Reworking an antibody's contact surface on an RNA recognition motif

The target is an RNA recognition motif (RRM) domain from Oceanospirillales, a member of a protein family best known for binding RNA. Its sequence is: MNIILAGFTSDVTEAELRELLSRYAEVDELEIIPGDLPEQTVAILTVEASNAEAHWVSRRLTGLYWHGHSLRAYVSLF

The binder is an antibody variable fragment with one heavy and one light chain, numbered sequentially along each chain. Its starting sequence is: VH: EVQLVESGGGLVQPGGSLRLSCAASGFTFSSYYMHWVRKAPGKGLEWVARIRPSRGYTRYADSVKGRFTISADTSKNTAYLQMNSLRAEDTAVYYCSRSKSLYRPELDYWGQGTLVTVSS VL: DIQMTQSPSSLSASVGDRVTITCRASQDIDDDLAWYQEKPGKAPKLLIYSASTLQSGVPSRFSGSRSGTDFTLTISSLQPEDFATYYCQQGYITPLTFGQGTKVEIK

Predicted structure:
Amino acid sequence: MNIILAGFTSDVTEAELRELLSRYAEVDELEIIPGDLPEQTVAILTVEASNAEAHWVSRRLTGLYWHGHSLRAYVSLF
Amino acid sequence: EVQLVESGGGLVQPGGSLRLSCAASGFTFSSYYMHWVRKAPGKGLEWVARIRPSRGYTRYADSVKGRFTISADTSKNTAYLQMNSLRAEDTAVYYCSRSKSLYRPELDYWGQGTLVTVSS
Amino acid sequence: DIQMTQSPSSLSASVGDRVTITCRASQDIDDDLAWYQEKPGKAPKLLIYSASTLQSGVPSRFSGSRSGTDFTLTISSLQPEDFATYYCQQGYITPLTFGQGTKVEIK
């Protein structure tokens, strides 16, 4: 299952994201994808989870205030 | 019937090491998360570590991080806790337990516990 | 880390009394709260999970409820076998954390 994490900017490192995410999920792969603007940066999380577990993780991350960012998370169907 | 049986507790000097085992039966071991929880004399319950045996993902309490290692052998339906650099405050009864998933984190079955005593 | 503050630390009650035990989370944990019973010399036993769901095989006199970050375990009519220490635990994020415990003594 893939989860798309947004709401942070391009100054956030992979190490910082993995530290946060380790409290909520078991992340196999993490890829930071920059956008045209710094606030358009996203992360794709690959997790070995059921659909229900992936949605559970996404709900926990959505609205989380972290390092000055208000995070949003969405389950990807692919 | 679900059973969790701990072993490997004993008396050890500070700085020493012990390895605890938790033999599991009566359920699909690789489908569950395995936990260690301890209760020190005169104190409450403290969660120690968790492993997902199917993938080897681990989490630790800060009090044991870097000293303890949780592991699992799915071929033997057994979880382990390797305890290194033991301190007097690690003296406790150690329980193994299980949980179903990340969104069902409750510890629904517990072993009988094994006593670890760290004393000079 | 999420701190779980449990109260009271101990209480004494008579058989048949209604007993309530409160647990407060230091932040929102949704319904990810479990209650355990520990008797001397025995492993803890799960009573309630998801704040209010009764575990199979647990007597119906036990119930759990939530109001915001405040969680309550209720024993509607205390029995002699309910002499024990009770713990709450959050399962929302790691590290998983327990309340300090409440010792229930029967008179």

Every verdict on binding below is a prediction drawn from a modelled interface, and the structures are computed too; nothing here is measured.

In the starting model, the heavy chain covers an acidic stretch of the target. In its second CDR, heavy R52 pairs with the target's E26, R55 forms salt bridges with the target's D28 and E48, Y57 hydrogen-bonds to D28, and R59 reaches S22. Heavy Y33, in the first CDR, also meets E26. In the third CDR, heavy L102 and Y103 rest against the target's W56, and Y103 also touches E53. The light chain faces a basic patch: D30 and D32 pair with the target's R60, D1 pairs with R23, Y92 lies against R60, and I93 and T94 sit beside R23. Each mutant below is compared with the parent sequence, meaning the best design so far.

The first mutant carries heavy Y57R. Engineered into the parent sequence, this replacement is predicted to loosen binding to the target. Tyrosine 57 lies over the target's E26 and hydrogen-bonds to D28. The arginine has the right charge for these acids, yet the model places it with no confidence. A likely reason is that positive charge alone does not replace a well-seated aromatic ring. The parent sequence keeps Y57.

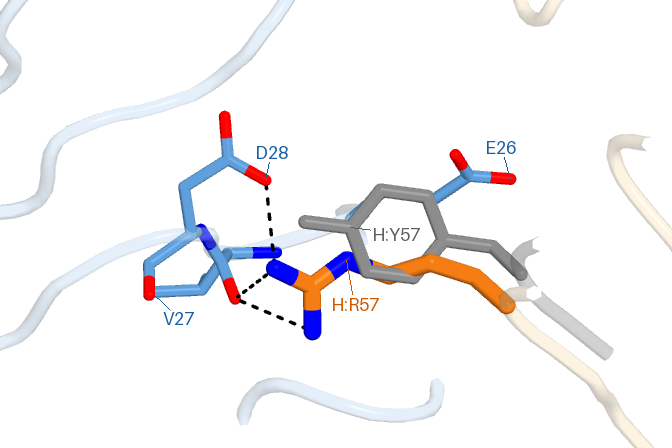
Heavy Y57R beside the target's E26, V27 and D28, with the old side chain in gray, the new one in orange and target residues in blue. Here and below, any dashes link polar atoms that lie close in one sampled model; a bond that most other predictions lack is treated as absent in the text.

The second mutant carries heavy R59H. After this replacement, the predicted affinity for the target is about the same. Arginine 59 hydrogen-bonds to the target's S22 but sits close to R23, which has the same charge. Histidine hydrogen-bonds to the backbone of S22 instead and rests against both residues. Its weaker positive charge may ease the repulsion while its smaller reach gives something back. With no clear gain, R59 stays.

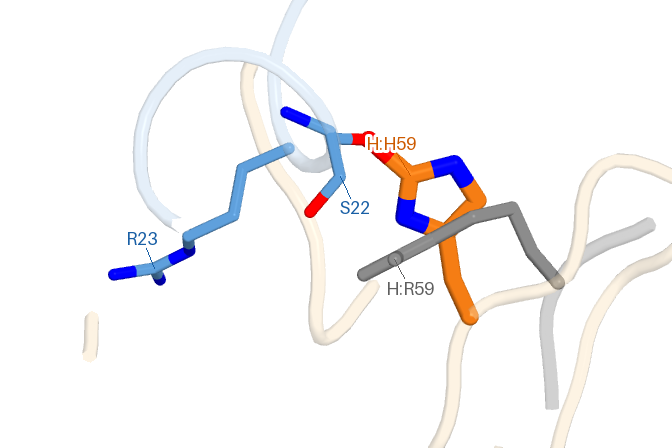
Heavy R59H beside the target's S22 and R23.

The third mutant carries heavy R55K. Following this replacement, the target is predicted to be bound better than by the parent sequence. Lysine keeps the salt bridges to the target's D28 and E48 and the packing on E48. Nearby, heavy Y57 gains a hydrogen bond to the backbone of the target's V27. The shorter, slimmer lysine may let its neighbour settle, though the contacts only hint at this. K55 joins the parent sequence.

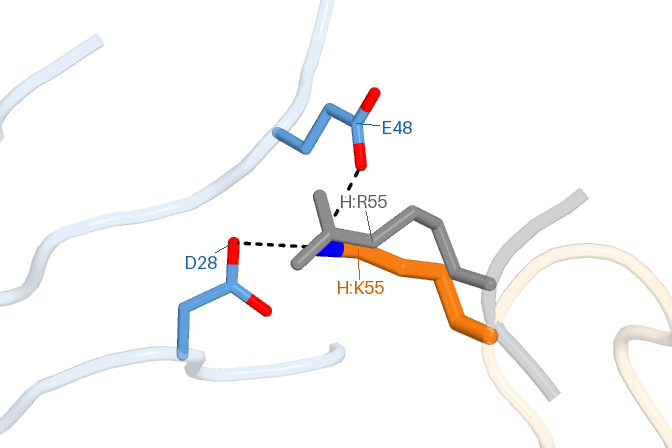
Heavy R55K beside the target's D28 and E48.

The fourth mutant carries heavy Y57F. By the model's reckoning, it is a weaker binder than the parent sequence. Phenylalanine keeps the ring against the target's E26 but loses the hydrogen bonds to D28 and to the backbone of V27. The two side chains differ only by a hydroxyl, so the likely inference is that this polar group matters here. Y57 stays.

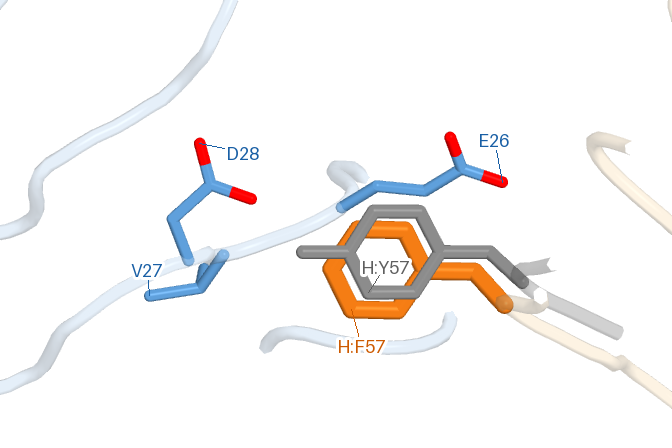
Heavy Y57F beside the target's E26, V27 and D28.

The fifth mutant carries heavy R50S. Engineered into the parent sequence, it is predicted to loosen binding to the target. Arginine 50, at the edge of the second CDR, only grazes the target's E26, and serine has no steady contact at all. Around it, heavy Y33 loses its packing on E26, K55 its packing on E48, and Y57 its hydrogen bond to V27. Heavy Y103 and R59 pick up new contacts, but these seem not to compensate. Losing a positive charge near an acidic residue is a plausible cause. R50 stays.

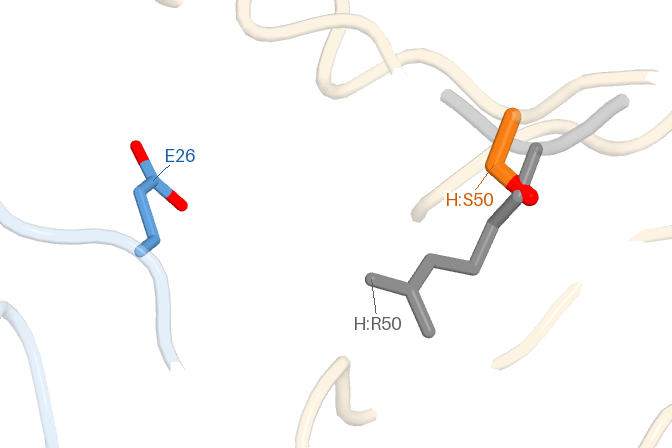
Heavy R50S beside the target's E26.

The sixth mutant carries two heavy-chain replacements, Y57M and L102T. After them, the predicted affinity for the target is far lower. Methionine has neither ring nor hydroxyl, and the contacts of Y57 with the target's E26, V27 and D28 disappear. Leucine 102 rests on the target's A25 and W56, and the smaller, more polar threonine finds no settled position there. The loss probably reflects both vacated contacts, but its shares cannot be separated. Neither replacement is kept.

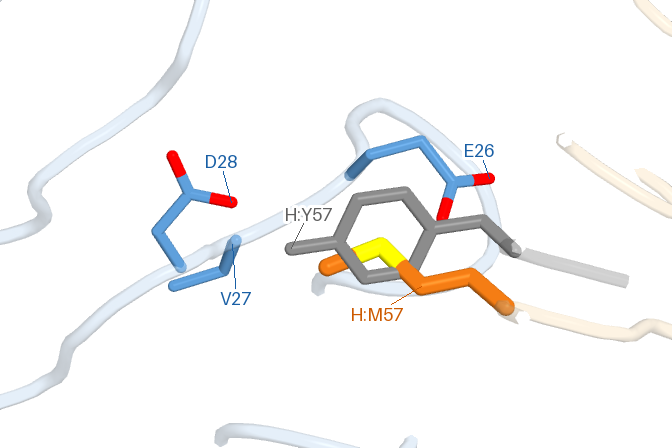
Heavy Y57M beside the target's E26, V27 and D28.

The seventh mutant carries heavy S101Y and light D30A. Following these replacements, the target is predicted to be bound worse than by the parent sequence. Residue 101 brushes the target's E53 both before and after, even with the larger tyrosine. On the light chain, alanine cannot form the salt bridge that D30 makes with the target's R60. That lost charge pair is the likelier cause, though the two changes were not tested apart. Both are dropped.

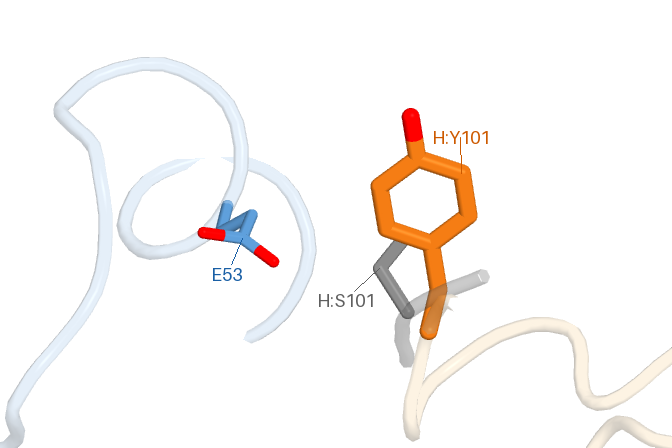
Heavy S101Y beside the target's E53.

The eighth mutant carries heavy R52N. By the model's reckoning, it is a stronger binder than the parent sequence. Arginine 52 forms a salt bridge with the target's E26 and hydrogen-bonds to the backbone of E48. Asparagine gives up both, but hydrogen-bonds to E26 and still rests against it. Perhaps a compact polar side chain suits this crowded spot better than a long charged one, although the contact list alone would not foretell a gain. N52 joins the parent sequence.

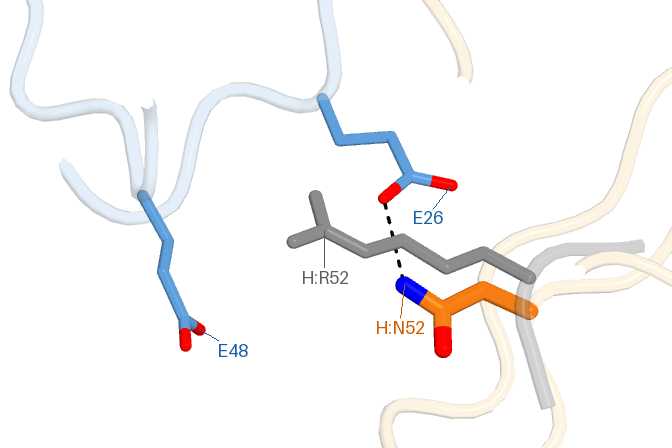
Heavy R52N beside the target's E26 and E48.

The ninth mutant carries heavy Y33F and light I93E. Engineered into the parent sequence, the pair is predicted to tighten binding to the target. Phenylalanine 33 loses the hydrogen bond to the target's E26 but keeps the packing. Light E93 trades the greasy contact of isoleucine with R23 and Y24 for a hydrogen bond to Y24 while still packing on it. A polar, acidic side chain plausibly suits this basic, polar patch, but the credit cannot be divided. Both replacements join the parent sequence.

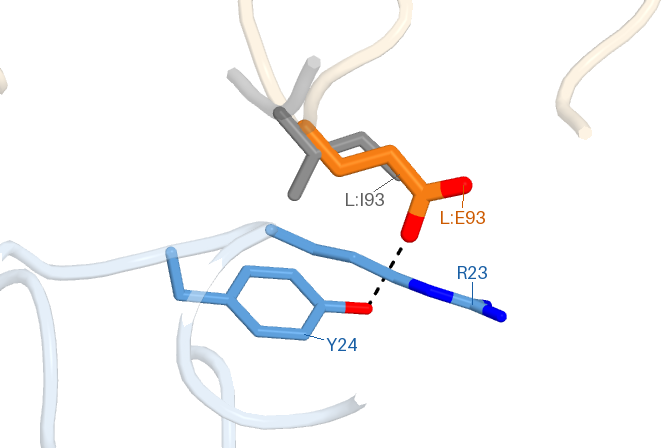
Light I93E beside the target's R23 and Y24.

The tenth mutant carries heavy K55S and light D30E. After these replacements, the predicted affinity for the target is far lower. Serine cannot make the salt bridges that K55 forms with the target's D28 and E48, and is left with a hydrogen bond to E26. Light E30 still pairs with R60, its negative charge unchanged. The lost positive charge at 55 is therefore the more likely problem, though the pair was tested together. K55 and D30 stay.

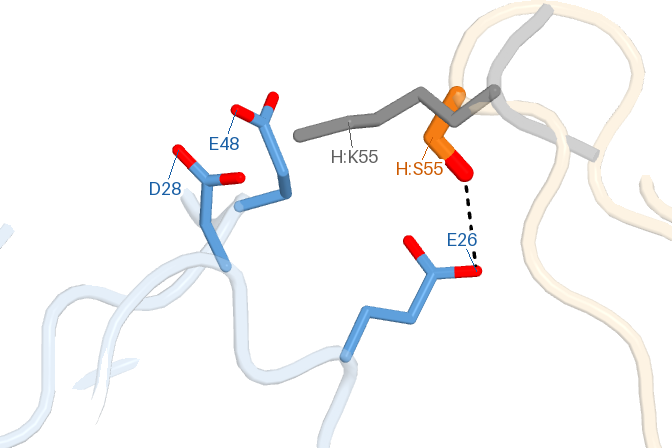
Heavy K55S beside the target's E26, D28 and E48.

The eleventh mutant carries light T94I. Following this replacement, the target is predicted to be bound worse than by the parent sequence. The backbone-to-backbone hydrogen bond with the target's R23 survives, and isoleucine adds packing on that residue. Meanwhile heavy R59 loses its hydrogen bond to the backbone of S22 and its packing on R23. The extra greasy contact may not repay that loss. T94 stays for now.

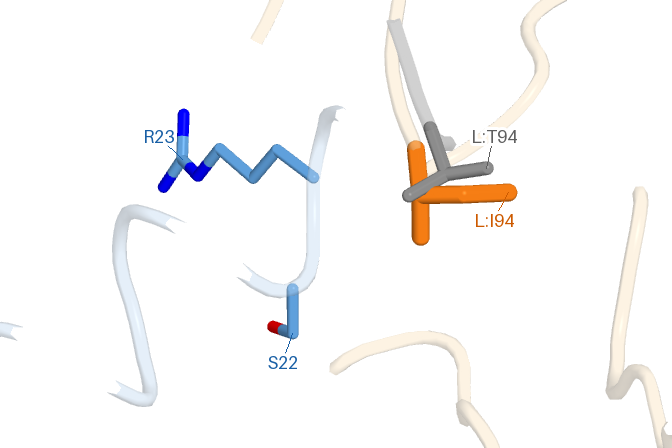
Light T94I beside the target's S22 and R23.

The twelfth mutant carries light D30E and Y92F. By the model's reckoning, it is about as good a binder as the parent sequence. Glutamate 30 keeps its salt bridge with the target's R60 and adds one with the target's R59. Phenylalanine 92 still lies against Y24 and R60. Charge at one position and aromaticity at the other are both preserved, which plausibly explains the small effect. Neither change is carried forward.

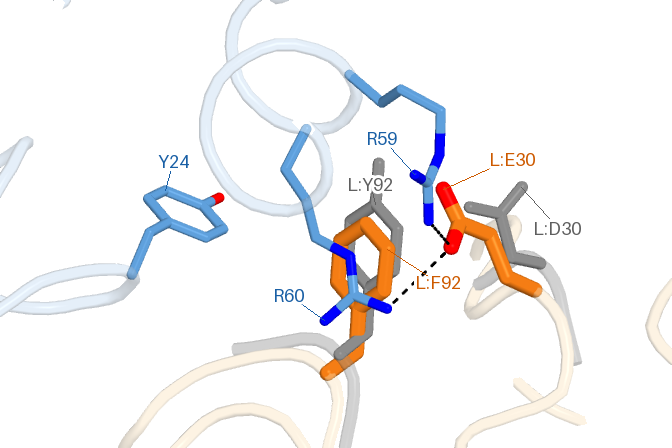
Light D30E and Y92F beside the target's Y24, R59 and R60.

The thirteenth mutant carries light G91Q. Engineered into the parent sequence, it is predicted to preserve binding to the target at about the same level. Residue 91 only skims the target's W56, and glutamine does no more. Heavy R59 loses a hydrogen bond to the backbone of S22, with no clear penalty. A polar side chain seems tolerable at this margin, but G91 stays.

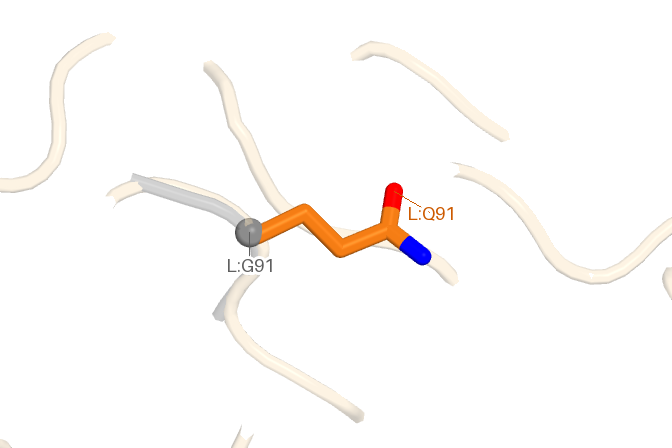
Light G91Q, with no target residue close enough to be drawn.

The fourteenth mutant carries heavy L102D with light G91Q and T94I. After these replacements, the predicted affinity for the target is about the same. Aspartate 102 hydrogen-bonds to the backbone of the target's E26, yet its charge sits near that residue's like charge. Isoleucine 94 packs on R23, and heavy R59 exchanges its contacts with E19 and S22 for one with the backbone of A25. Gains and losses may roughly cancel. None of the three is kept.

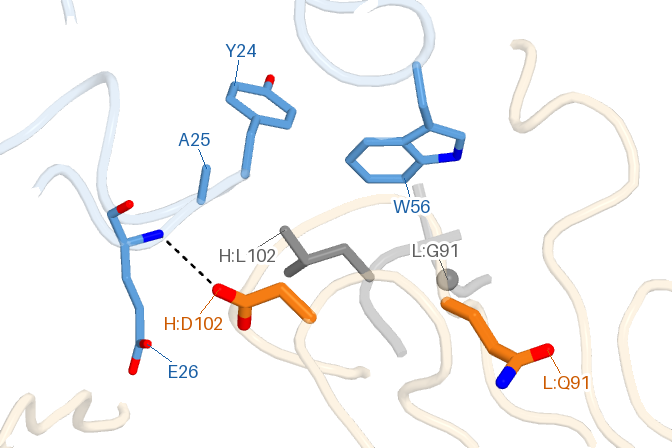
Heavy L102D and light G91Q beside the target's Y24, A25, E26 and W56.

The fifteenth mutant carries light G91I. Following this replacement, the target is predicted to be bound worse than by the parent sequence. Isoleucine loses even the faint touch on the target's W56, while heavy Y103 gains packing on V57. A bulky greasy side chain without a partner is a plausible burden here, whereas polar glutamine was tolerated. G91 stays.

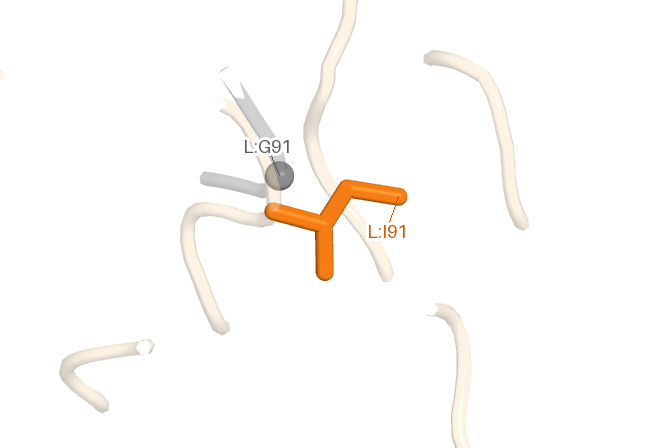
Light G91I, with no target residue close enough to be drawn.

The sixteenth mutant carries heavy K55R and light T94I. By the model's reckoning, it is a far weaker binder than the parent sequence. Arginine 55 keeps the same salt bridges to the target's D28 and E48, and I94 packs on R23. Heavy R59, however, loses its salt bridge with E19 and its packing on R23. The contacts do not fully account for so large a drop, nor assign it to one change. K55 and T94 stay.

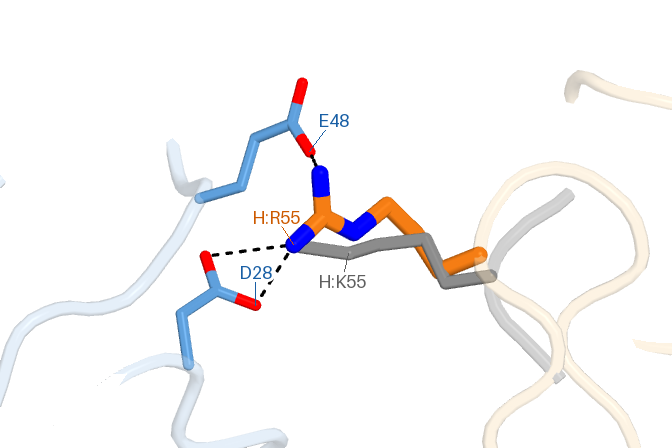
Heavy K55R beside the target's D28 and E48.

The seventeenth mutant carries heavy K100L and L102D with light T94I. Engineered into the parent sequence, the trio is predicted to tighten binding to the target. Residue 100 has no steady contact before or after. Aspartate 102 sits near the like-charged E26, I94 packs on R23, and heavy R59 gains a hydrogen bond to the backbone of A25 while losing its salt bridge with E19. These contacts do not explain the gain, which belongs to the combination. All three replacements join the parent sequence.

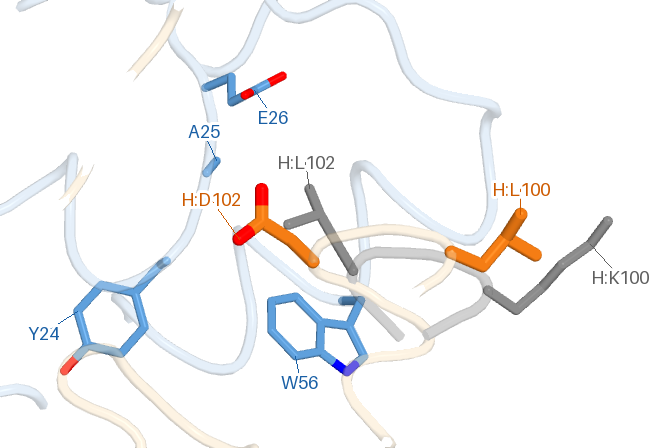
Heavy K100L and L102D beside the target's Y24, A25, E26 and W56.

The eighteenth mutant carries heavy K55R and light E93G. After these replacements, the predicted affinity for the target is lower. Arginine 55 keeps the salt bridges to the target's D28 and E48 and adds one to E26. Glycine 93, with no side chain, loses the hydrogen bond to Y24 and only grazes the patch. That loss may outweigh the added salt bridge, but the changes were made together. K55 and E93 stay.

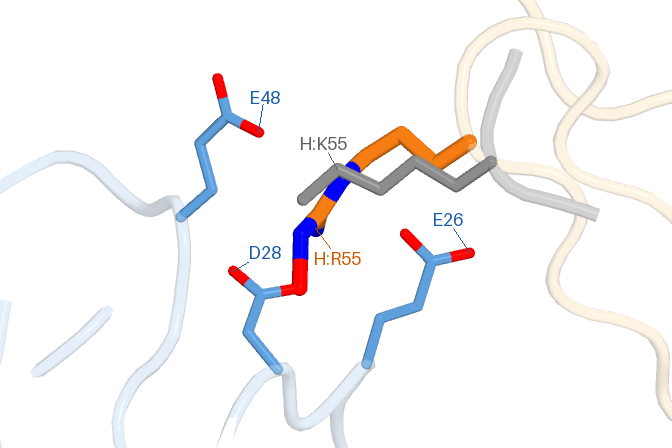
Heavy K55R beside the target's E26, D28 and E48.

The best design overall is therefore the seventeenth mutant, predicted to bind far better than the starting design. It carries heavy Y33F, R52N, R55K, K100L and L102D, and light I93E and T94I. Its sequence is: VH: EVQLVESGGGLVQPGGSLRLSCAASGFTFSSYFMHWVRKAPGKGLEWVARINPSKGYTRYADSVKGRFTISADTSKNTAYLQMNSLRAEDTAVYYCSRSLSDYRPELDYWGQGTLVTVSS VL: DIQMTQSPSSLSASVGDRVTITCRASQDIDDDLAWYQEKPGKAPKLLIYSASTLQSGVPSRFSGSRSGTDFTLTISSLQPEDFATYYCQQGYEIPLTFGQGTKVEIK

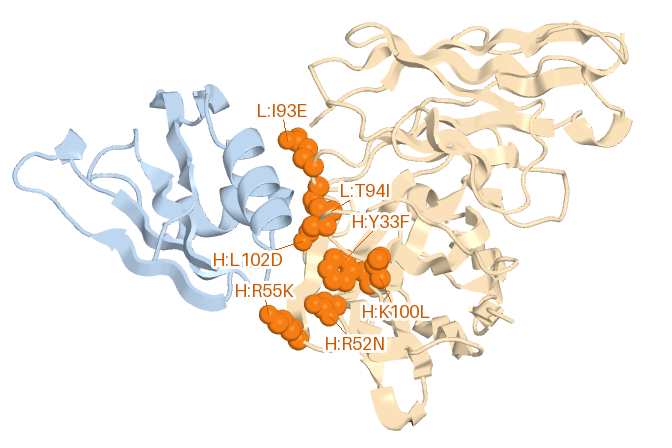
The whole final complex, with the target in pale blue, the binder in pale orange and the side chains that differ from the start as orange spheres.

What does this target want from a binder? On the heavy chain, the predictions favor a tyrosine at 57, whose ring covers the target's E26 while its hydroxyl serves D28 and V27; arginine, phenylalanine and, in a pair, methionine all fare worse. Position 55 wants a positive charge facing D28 and E48. Lysine beats arginine in the one direct comparison, and later returns to arginine fare worse, though always alongside another change. Position 52 favors compact, polar asparagine, and R50 is worth keeping despite its slight contact. At 59, arginine and histidine look interchangeable. An aromatic ring at 33 keeps its place against E26, and Y103 lies across E53, W56 and V57, though it was never varied.

On the light chain, the basic patch calls for acids. D30 and D32 pair with the target's R60, and glutamate seems acceptable at 30, while alanine appears costly. Glutamate at 93 looks favorable beside Y24, though it was only ever changed in company. Position 92 wants an aromatic ring, and 91 tolerates glutamine but not isoleucine.

Some lessons depend on context. Isoleucine at light 94 is unfavorable alone, yet belongs to the winning trio with heavy L100 and D102, so those three are best treated as a set. The predictions advise against removing charges that face an opposite charge, stripping the hydroxyl from Y57, or adding greasy bulk where the target offers no partner. They also warn that a longer list of contacts does not guarantee a better design.